At the centre of this site is a proline on an exposed loop of the target, a rigid, greasy knob that three side chains of the binder's third loop closed around. The target was UPF0301 protein CMH56_10225 from Myxococcia, and the binder was a nanobody, a single antibody domain that meets its target mainly through three loops, CDR1, CDR2 and CDR3. Every structure and every verdict on binding below was computed, and none was measured.

Target sequence: MDADLKQNTPQPGFLIAPPSLQDPNFKEAVVIICVQESEGAMGFVLNRPSGLQLHAILKDLEINPKVKDREVLAGGPVSNYAGFVLYEHPPDEPLAPGLFVSETVSITPSLEVLERAALDQMPGRFELLLGYAGWGPGQLENEMKKGGWLHCEYEPELLFDVPVDKRWEEIFSRMGFSPLAFMNVPGGAQA
Starting nanobody sequence: QVQLQESGGGLVQPGGSLRLSCAASGSIFSHDWVGWYRQAPGKQREPVAISPSETFTYYAEPVKGRFTISRDNAQNKVYLQMNSLKPEDTAVYYCWLIDAEKRPYSWGQGTQVTVSS

Predicted complex (target, then binder):
Amino acid sequence: MDADLKQNTPQPGFLIAPPSLQDPNFKEAVVIICVQESEGAMGFVLNRPSGLQLHAILKDLEINPKVKDREVLAGGPVSNYAGFVLYEHPPDEPLAPGLFVSETVSITPSLEVLERAALDQMPGRFELLLGYAGWGPGQLENEMKKGGWLHCEYEPELLFDVPVDKRWEEIFSRMGFSPLAFMNVPGGAQA
Amino acid sequence: QVQLQESGGGLVQPGGSLRLSCAASGSIFSHDWVGWYRQAPGKQREPVAISPSETFTYYAEPVKGRFTISRDNAQNKVYLQMNSLKPEDTAVYYCWLIDAEKRPYSWGQGTQVTVSS
Repeated sequence: MDADLKQNTPQPGFLIAPPSLQDPNFKEAVVIICVQESEGAMGFVLNRPSGLQLHAILKDLEINPKVKDREVLAGGPVSNYAGFVLYEHPPDEPLAPGLFVSETVSITPSLEVLERAALDQMPGRFELLLGYAGWGPGQLENEMKKGGWLHCEYEPELLFDVPVDKRWEEIFSRMGFSPLAFMNVPGGAQA
Repeated sequence: QVQLQESGGGLVQPGGSLRLSCAASGSIFSHDWVGWYRQAPGKQREPVAISPSETFTYYAEPVKGRFTISRDNAQNKVYLQMNSLKPEDTAVYYCWLIDAEKRPYSWGQGTQVTVSS
């Protein structure tokens, strides 16, 4: 079953908080959008440390890890007690039901997948995210119209190849903007 | 581990409707992810509809606007309402459920849907 899942999910994009966005949940956030439908949108923040270590979480789950420790990310304010594994897999062969980010990257709340990750049994790289970000019907679209978010198409190298603390700066620079240009705009186009 | 059993499949003419049901042996909570996928003869399984919590829904492009996923948590059931059915919707339909707090995830045995003139 798991190896036979077809990718029909749309390619997600990145939302990037402009420097003017001051909501503490999303200040300088890079968000991967996994669902964007008329009923609402769902995404995960990719550059916010949670303050929790992977091994501490695994200890509470009684899993003895075979991977190096790392900080777990805060994926967003909704259900921030729940874990989601963002992970690489062979094309169209996710390890569990879930949402496709791309043909080779998926996200799932499956504890079975987290256990595989902890035991160094993943086909590629992974991150553990706590919680998610949600938008109601039309909310994300309206925020984008008001300049509250910048959008960048999904790029595989921007997901795992950029250190967490450099993701916002790298993506923002790739879009051709300097974060400093927004810091000095008096009363201008705020996010 | 929650056990899942699909029902409601059958033979239907193009343009018709069916309602698939998936009965769970245990509780379905609002934070559980549920979904449906299908497998046509000679093809790989593909996602159809996903509810990644009670609040959100995702539909694969071929079924968008025609299919609706829903839940009845009080009855421990997940549904797939299928309208305006087409021959290319012919497949075995499987439901799945992930309780993020329990292991392992669950999926059902499947129910056949055949759309034929």

Residues are numbered sequentially along each chain, so the nanobody numbers do not follow an antibody scheme.

The proline is the target's P97. In the starting model it was contacted by the binder's W96, I98 and Y105, all in CDR3. Next to it, the target's G98 and L99 met W33 from CDR1, and I50 and P52 from CDR2 also lay against L99. Farther along, the binder's F56 covered a strand of the target at G40, A41 and M42, along with Y132. Charge mattered mostly at the edges: the binder's K64 paired with the target's E37, and its R103 with E115, close to another acid, E112. The starting nanobody was the first reference. Each candidate changed the reference of the moment, and its mutations were kept only if it replaced that reference.

## I98F

I98 sat in CDR3, with its branched aliphatic side chain against the target's P97, P109 and S110. The mutation put a flat aromatic ring there. Given I98F, the model would expect binding that was diminished, so the reference stayed as it was. F98 still met the same three target residues, and the binder's Y37 even gained a side-chain hydrogen bond to the backbone of G98. The contacts therefore do not explain the loss; the larger ring may simply have fitted less well.

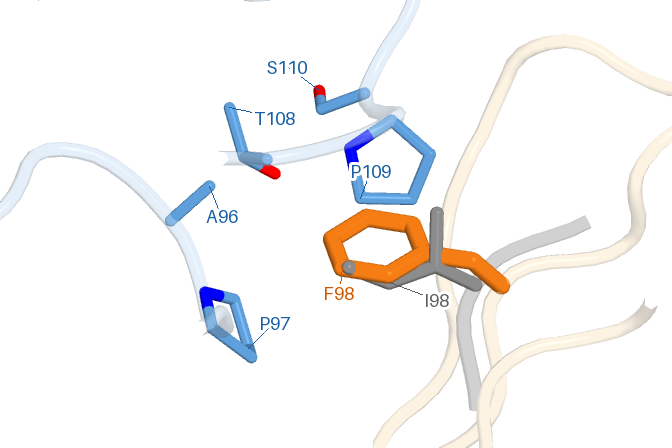
Close-up of I98F, with the old side chain in gray, the new one in orange, and target residues including P97, P109 and S110 in blue. Here and below, any dashes link polar atoms that lie close in one sampled model; the text goes by what most predictions agree on, which may be fewer bonds.

## I98L

The same isoleucine, with the same three target neighbours, was next replaced by leucine. This kept the size and greasiness and moved only the branch point of the side chain. With I98L, the binder was predicted to hold the target less firmly, and the reference did not change. L98 still lay against P109 and S110 but no longer against P97. Losing that nonpolar contact is a likely reason.

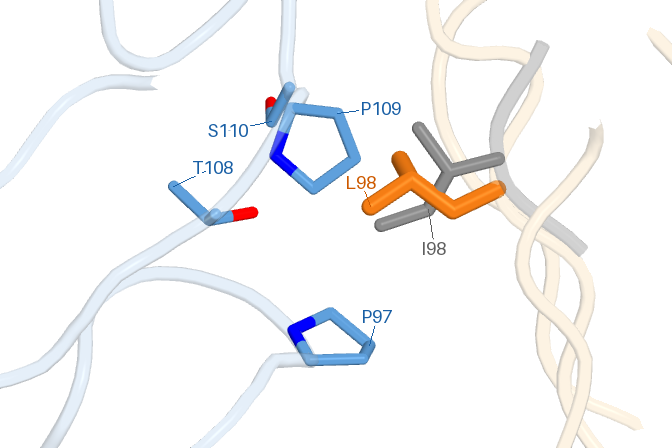
Close-up of I98L beside the target's P97, T108, P109 and S110.

## Y105L

Y105, near the end of CDR3, made a side-chain hydrogen bond to the backbone of the target's L95 and lay against A96, P97 and E112. Leucine has neither the hydroxyl nor the ring. Seemingly, the Y105L variant's predicted affinity for the target, compared with that of the reference, was about the same, and the mutation was not carried forward. L105 kept only the contact with P97. That nonpolar contact may have been enough to offset the rest.

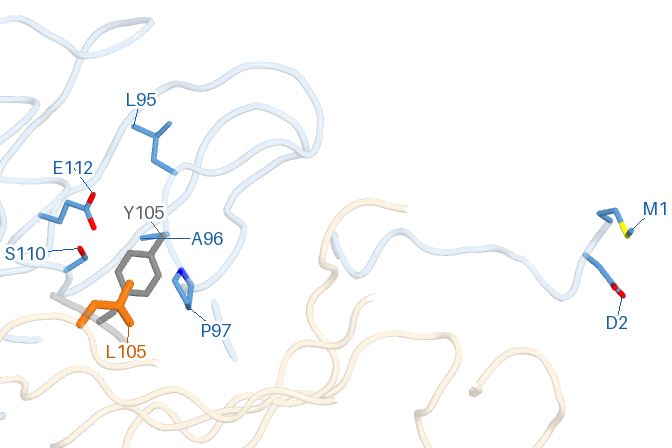
Close-up of Y105L, with target residues including L95, A96, P97 and E112.

## W33L

W33 in CDR1 was one of the broadest contacts in the reference, its double ring lying against the target's F84, G98, L99 and P109. Leucine is also hydrophobic but much smaller, and it is not aromatic. It was W33L whose consequences for binding were computed here: predicted binding worsened greatly, and the reference was kept. The model could not place the variant on the target with any assurance, so no new contacts can be read. The lost aromatic surface is the probable cause.

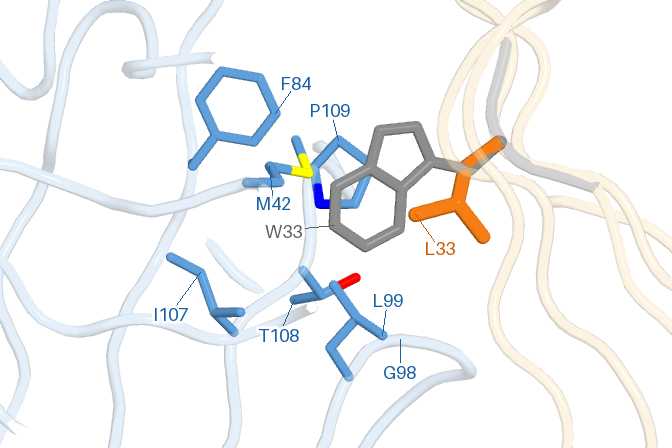
Close-up of W33L, laid onto the earlier design's pose, near the target's M42, F84, G98, L99 and P109.

## P104T

P104 in CDR3 rested against the target's E112. Threonine is smaller, polar and less rigid. Per the model, P104T probably left recognition of the target intact, and the reference stayed in place. T104 itself made no lasting contact, but its neighbours shifted. The binder's R103 now met S110 and formed a backbone-to-backbone hydrogen bond with L111, and Y105 reached S110, while I98 let go of S110. These gains and losses may roughly have cancelled.

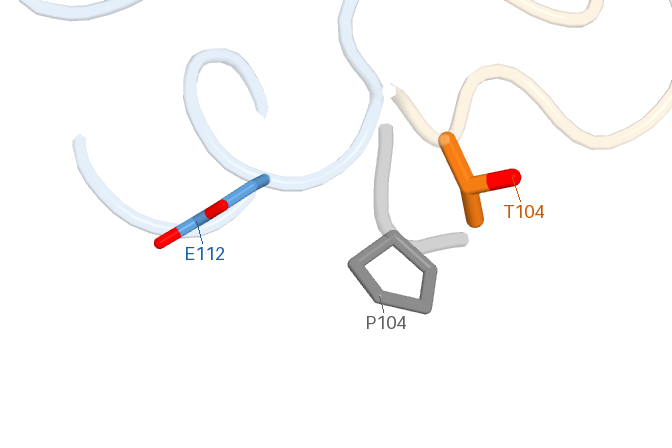
Close-up of P104T beside the target's E112.

## F56A

F56 in CDR2 lay across the target's G40, A41 and M42 and also touched Y132. Alanine removes the whole ring and leaves a single methyl group. Given F56A, the model would expect binding that was severely diminished, and the mutation was dropped. The predicted complex gave no placement that could be trusted. A wide nonpolar contact had been cut to almost nothing, which is the likely reason.

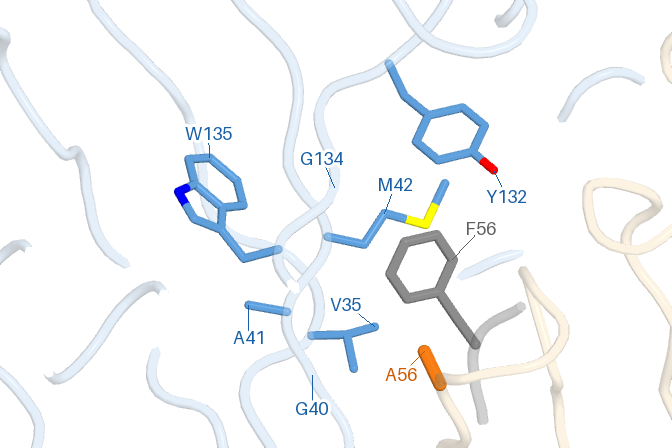
Close-up of F56A, with target residues including G40, A41, M42 and Y132.

## E101R

E101 in CDR3 made only glancing contact with the target's Y81 and L111. The mutation reversed its charge from negative to positive. With E101R, the binder was predicted to hold the target more firmly, and this candidate became the reference. R101 itself only grazed L111, but the neighbouring R103 gained a side-chain hydrogen bond to the backbone of the target's L61. The direct contacts explain little. A positive charge may suit this part of the target, where E112 and E115 are nearby.

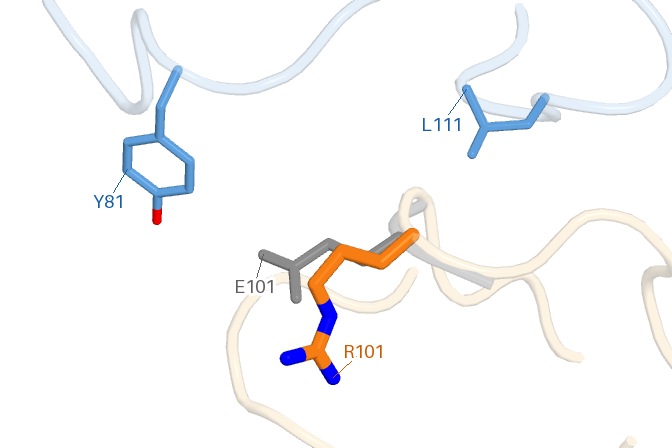
Close-up of E101R near the target's Y81 and L111.

## W96E

W96 stood at the start of CDR3 with its aromatic face against the target's P97. Glutamate is smaller, charged and has no ring. Seemingly, the W96E variant's predicted affinity for the target, compared with that of the reference, was far lower, and W96 was retained. No dependable arrangement of the complex came out of the model. Tryptophan and proline commonly pair well, and a charged side chain is a poor substitute against such a nonpolar partner.

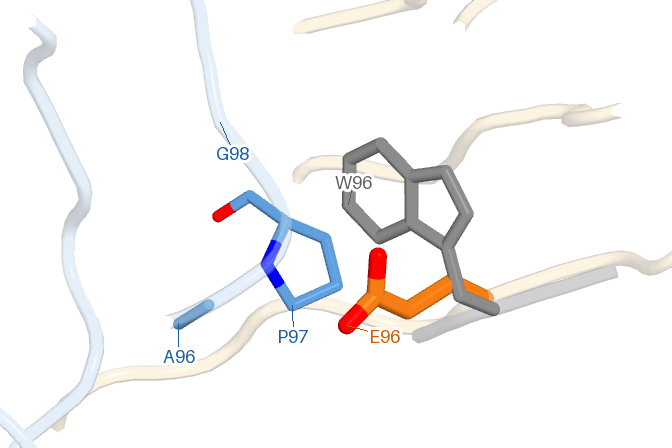
Close-up of W96E, laid onto the earlier design's pose, beside the target's A96, P97 and G98.

## I98L + Y105P

Two CDR3 residues changed together here. I98 contacted the target's P97, P109 and S110; Y105 held the backbone of L95 through a side-chain hydrogen bond and lay against A96 and P97. It was I98L + Y105P whose consequences for binding were computed: predicted binding worsened greatly, and neither mutation was carried forward. Neither new side chain could be placed reliably. Proline is rigid and cannot replace the tyrosine's hydrogen bond, but this pair alone does not show which mutation did the damage.

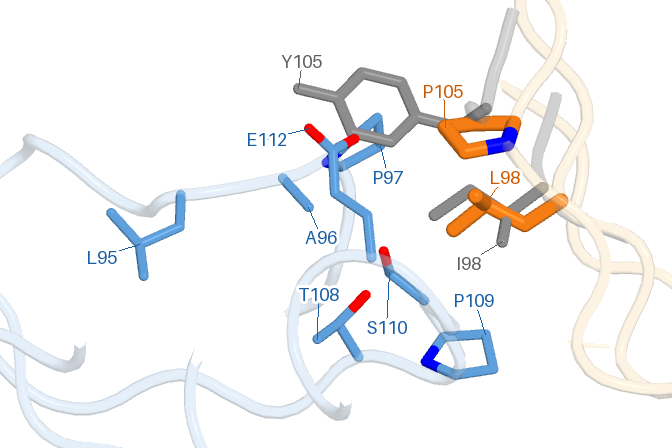
Close-up of I98L + Y105P, with target residues including L95, A96, P97, P109 and S110.

## I50L

I50 in CDR2 pressed against the target's L99, one aliphatic side chain on another. Leucine has the same atoms, branched one carbon farther out. Per the model, I50L probably impaired recognition of the target, and severely, so isoleucine stayed. The model did not settle on a believable complex. Since size and polarity barely changed, the difference in shape is the most plausible reason, though no contacts were available to confirm it.

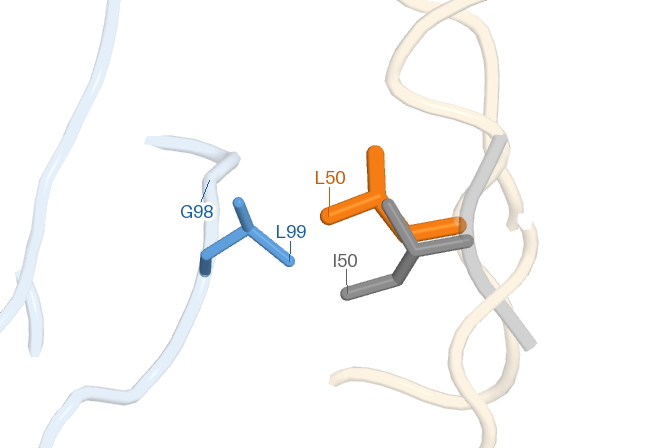
Close-up of I50L beside the target's G98 and L99.

## S53W

S53 in CDR2 just brushed the target's Y132. Tryptophan put the largest natural side chain where one of the smallest had been. Given S53W, the model would expect binding that was severely diminished, and the reference was unchanged. The pose was too uncertain to read any contacts from W53. The likeliest explanation is bulk: there may be no room for a double ring at this point.

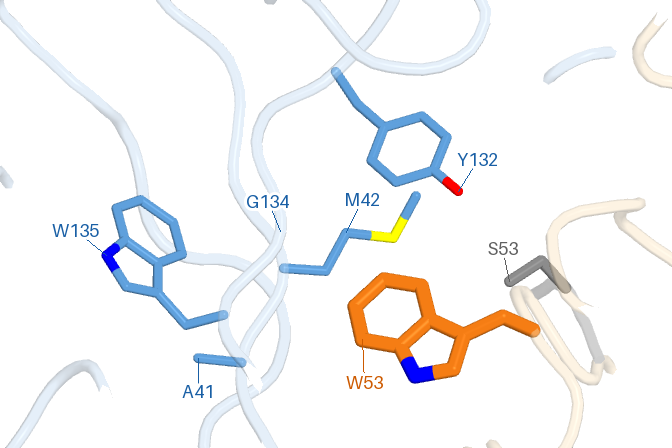
Close-up of S53W, with target residues including A41, M42 and Y132.

## I98L

This mutation returned on its own, now with R101 in the reference. I98 still contacted the target's P97, P109 and S110. With I98L, the binder was predicted to hold the target far less firmly, and isoleucine was kept. This time the complex could not be modelled with confidence. The result again suggests that the shape of isoleucine matters here. It also means that I98L could account for the earlier failure of the pair with Y105P, leaving the effect of that proline unknown.

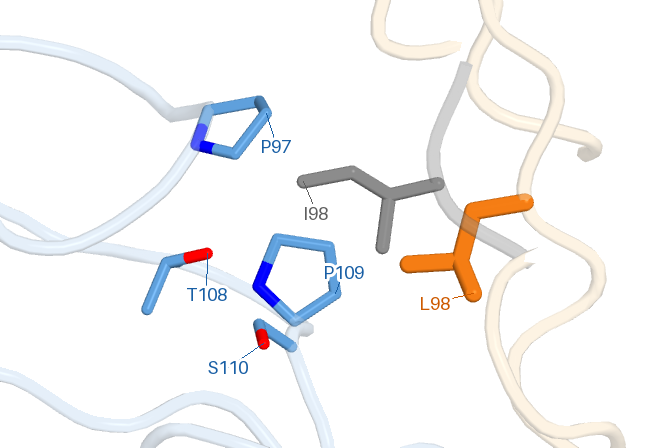
Close-up of I98L on the R101 background, beside the target's P97, T108, P109 and S110.

## Y105E

In this reference, Y105 made its side-chain hydrogen bond to the backbone of the target's L95 and lay against A96 and P97. Glutamate swapped the ring for a negative charge. Seemingly, the Y105E variant's predicted affinity for the target, compared with that of the reference, was lower, and the mutation was left out. E105 ended up near the target's E112, another acid, and the binder's R103 lost its hydrogen bond to the backbone of L61. Repulsion between the two acids is a reasonable explanation, since leucine here had cost little.

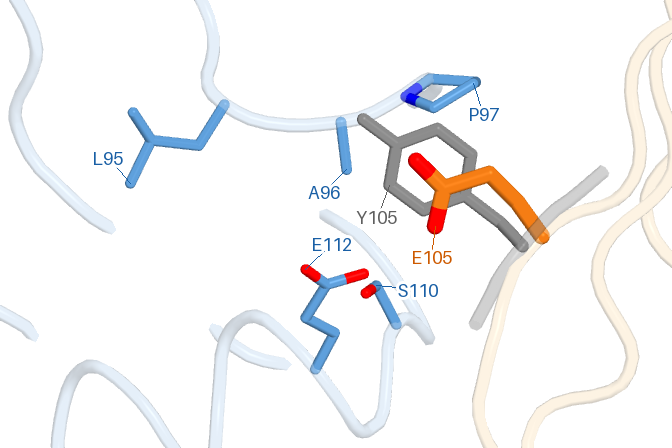
Close-up of Y105E, with target residues including L95, A96, P97 and E112.

## R103H

R103 in CDR3 was heavily engaged. It formed a salt bridge with the target's E115, a side-chain hydrogen bond to the backbone of L61, a backbone-to-backbone hydrogen bond with E112, and contact with L111. Histidine is shorter and usually carries little positive charge. It was R103H whose consequences for binding were computed here: predicted binding worsened, and arginine remained. H103 had only a faint contact with L111. Loss of the salt bridge and hydrogen bonds, with nothing to replace them, probably explains the drop.

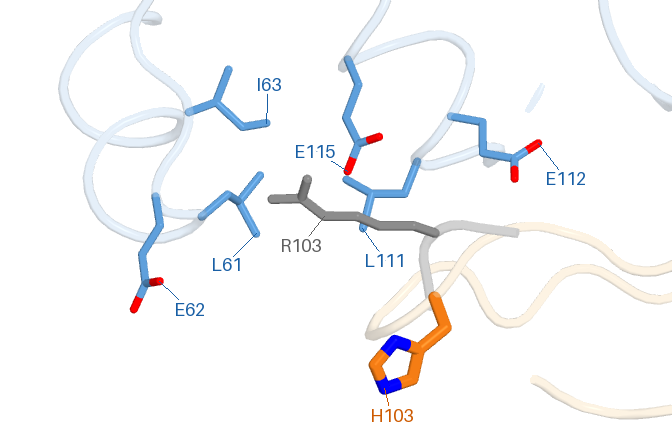
Close-up of R103H, with target residues including L61, L111, E112 and E115.

## H31D

H31 in CDR1 scarcely met the target, with only a light touch on Y81. Aspartate is smaller and negatively charged. Per the model, H31D probably enhanced recognition of the target, and it joined E101R in a new reference. Yet D31 made no lasting contact with the target in this model, so the contacts do not explain the gain.

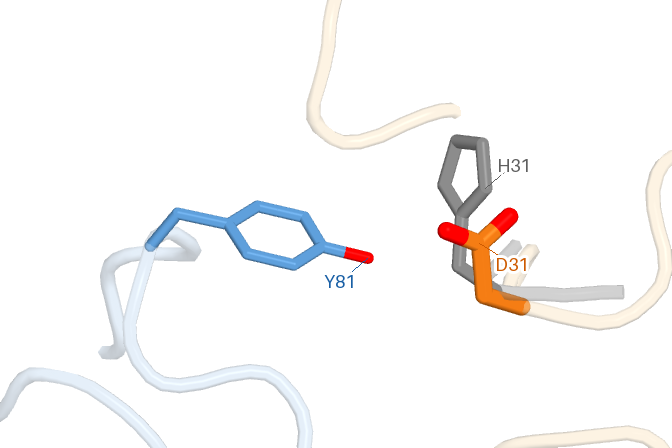
Close-up of H31D beside the target's Y81.

## R103G + Y105E

Two CDR3 positions changed at once. R103 held a salt bridge with the target's E115. Y105 made a side-chain hydrogen bond to the backbone of L95 and lay against A96, P97 and E112. The mutations removed one side chain entirely and made the other acidic. Given R103G + Y105E, the model would expect binding that was improved, and both were carried forward.

G103 formed a backbone-to-backbone hydrogen bond with L111. E105 hydrogen-bonded to S110, and its own backbone bonded to E112, although its charge still lay close to that acid. Nearby, the binder's Y37 met P97 and R101 met Y81. The new hydrogen bonds may have outweighed both the lost salt bridge and the repulsion. Y105E alone had been predicted to weaken binding on an earlier reference, and R103G was never tried alone, so the gain belongs to the pair.

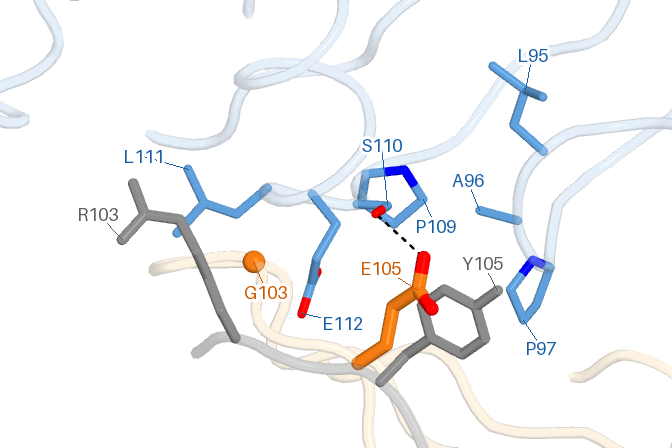
Close-up of R103G + Y105E, with target residues including P97, S110, L111 and E112.

## F56N

F56 still covered the target's G40, A41, M42 and Y132. Asparagine is small and polar. With F56N, the binder was predicted to hold the target far less firmly, and phenylalanine stayed. N56 only skimmed G40, A41 and M42 and lost Y132, while the binder's P52 came away from L99. As with alanine, the missing aromatic surface is the likely reason, and a polar group did not make up for it.

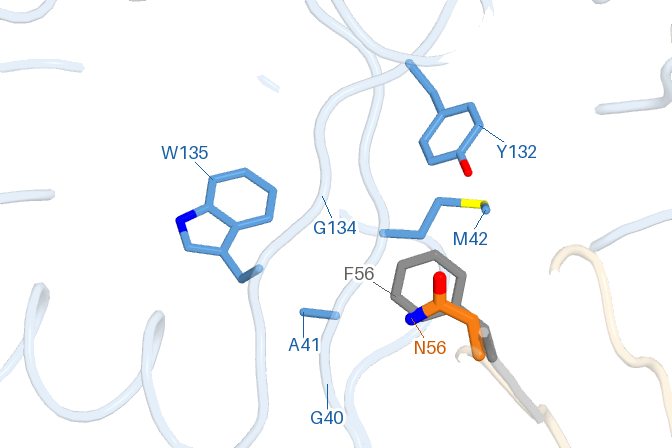
Close-up of F56N, with target residues including G40, A41, M42 and Y132.

## Y58K

Y58, at the end of CDR2, lay against the target's L99 in this reference. Lysine gave up the ring for a long, flexible chain with a positive charge. Seemingly, the Y58K variant's predicted affinity for the target, compared with that of the reference, was higher, and the mutation was adopted. The side chain of K58 made a hydrogen bond to the backbone of C34. The binder's I50 also gained contact with G98 and its F56 with V35, while P47 lost F100. The new hydrogen bond, together with the fuller nonpolar contact around it, may explain the gain.

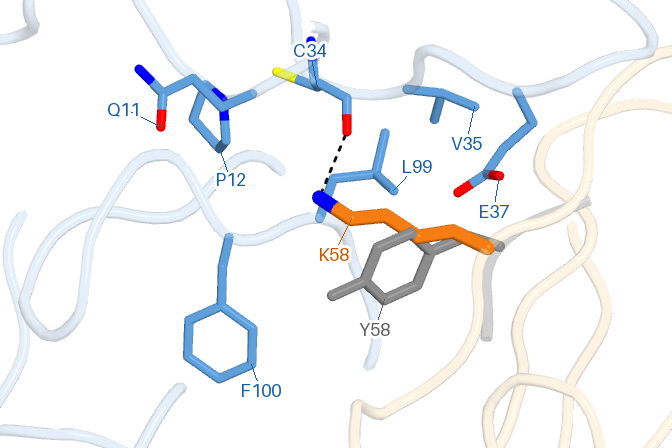
Close-up of Y58K, with target residues including C34, V35, L99 and F100.

## Where the design ended

The best design overall combined H31D, Y58K, E101R, R103G and Y105E, and its binding was predicted to be far stronger than that of the starting nanobody. In its model, D31 now made a hydrogen bond to the target's Y81, and S53 made one to Y132.

Final nanobody sequence: QVQLQESGGGLVQPGGSLRLSCAASGSIFSDDWVGWYRQAPGKQREPVAISPSETFTKYAEPVKGRFTISRDNAQNKVYLQMNSLKPEDTAVYYCWLIDARKGPESWGQGTQVTVSS

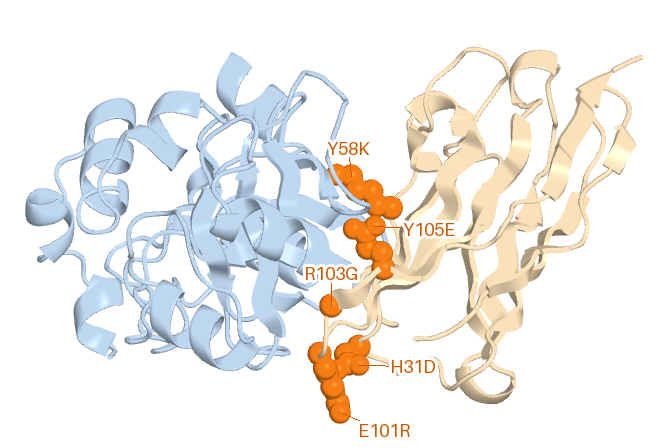
The whole final complex, with the target in pale blue, the binder in pale orange, and the side chains that differ from the start as orange spheres.

## What this target wants from a binder

The predictions favor a nonpolar core that is left alone. Position 33 needs a large aromatic such as tryptophan to cover the target's F84, G98, L99 and P109; leucine was not enough. Position 96 also favors tryptophan, against P97, and glutamate failed there. Position 56 needs phenylalanine or something similarly broad over G40, A41 and M42, since both alanine and asparagine were predicted to cost a great deal.

Shape appears to count as much as greasiness at two positions. Isoleucine was favored at 50, against L99, and at 98, against P97, P109 and S110. Leucine was predicted to be worse at both, as was phenylalanine at 98. Position 53 should stay small, because tryptophan there was strongly disfavored.

The gains came around this core, from polar and charged residues. Lysine at 58 is favored for its reach to the backbone of C34. Arginine at 101 and aspartate at 31 were also favored, though the reasons are less clear.

Positions 103 and 105 are best treated as a unit. With arginine at 103, histidine in its place was predicted to weaken binding, and so was glutamate at 105. Glycine at 103 together with glutamate at 105 was predicted to help, but their separate contributions remain unknown. Leucine at 105 was neutral in the starting design, as was threonine at 104, so those two positions look more forgiving.

The main things to avoid are trimming the aromatics, swapping isoleucine for leucine in the core, adding bulk at 53, and placing an acid near E112 without new hydrogen bonds to pay for it.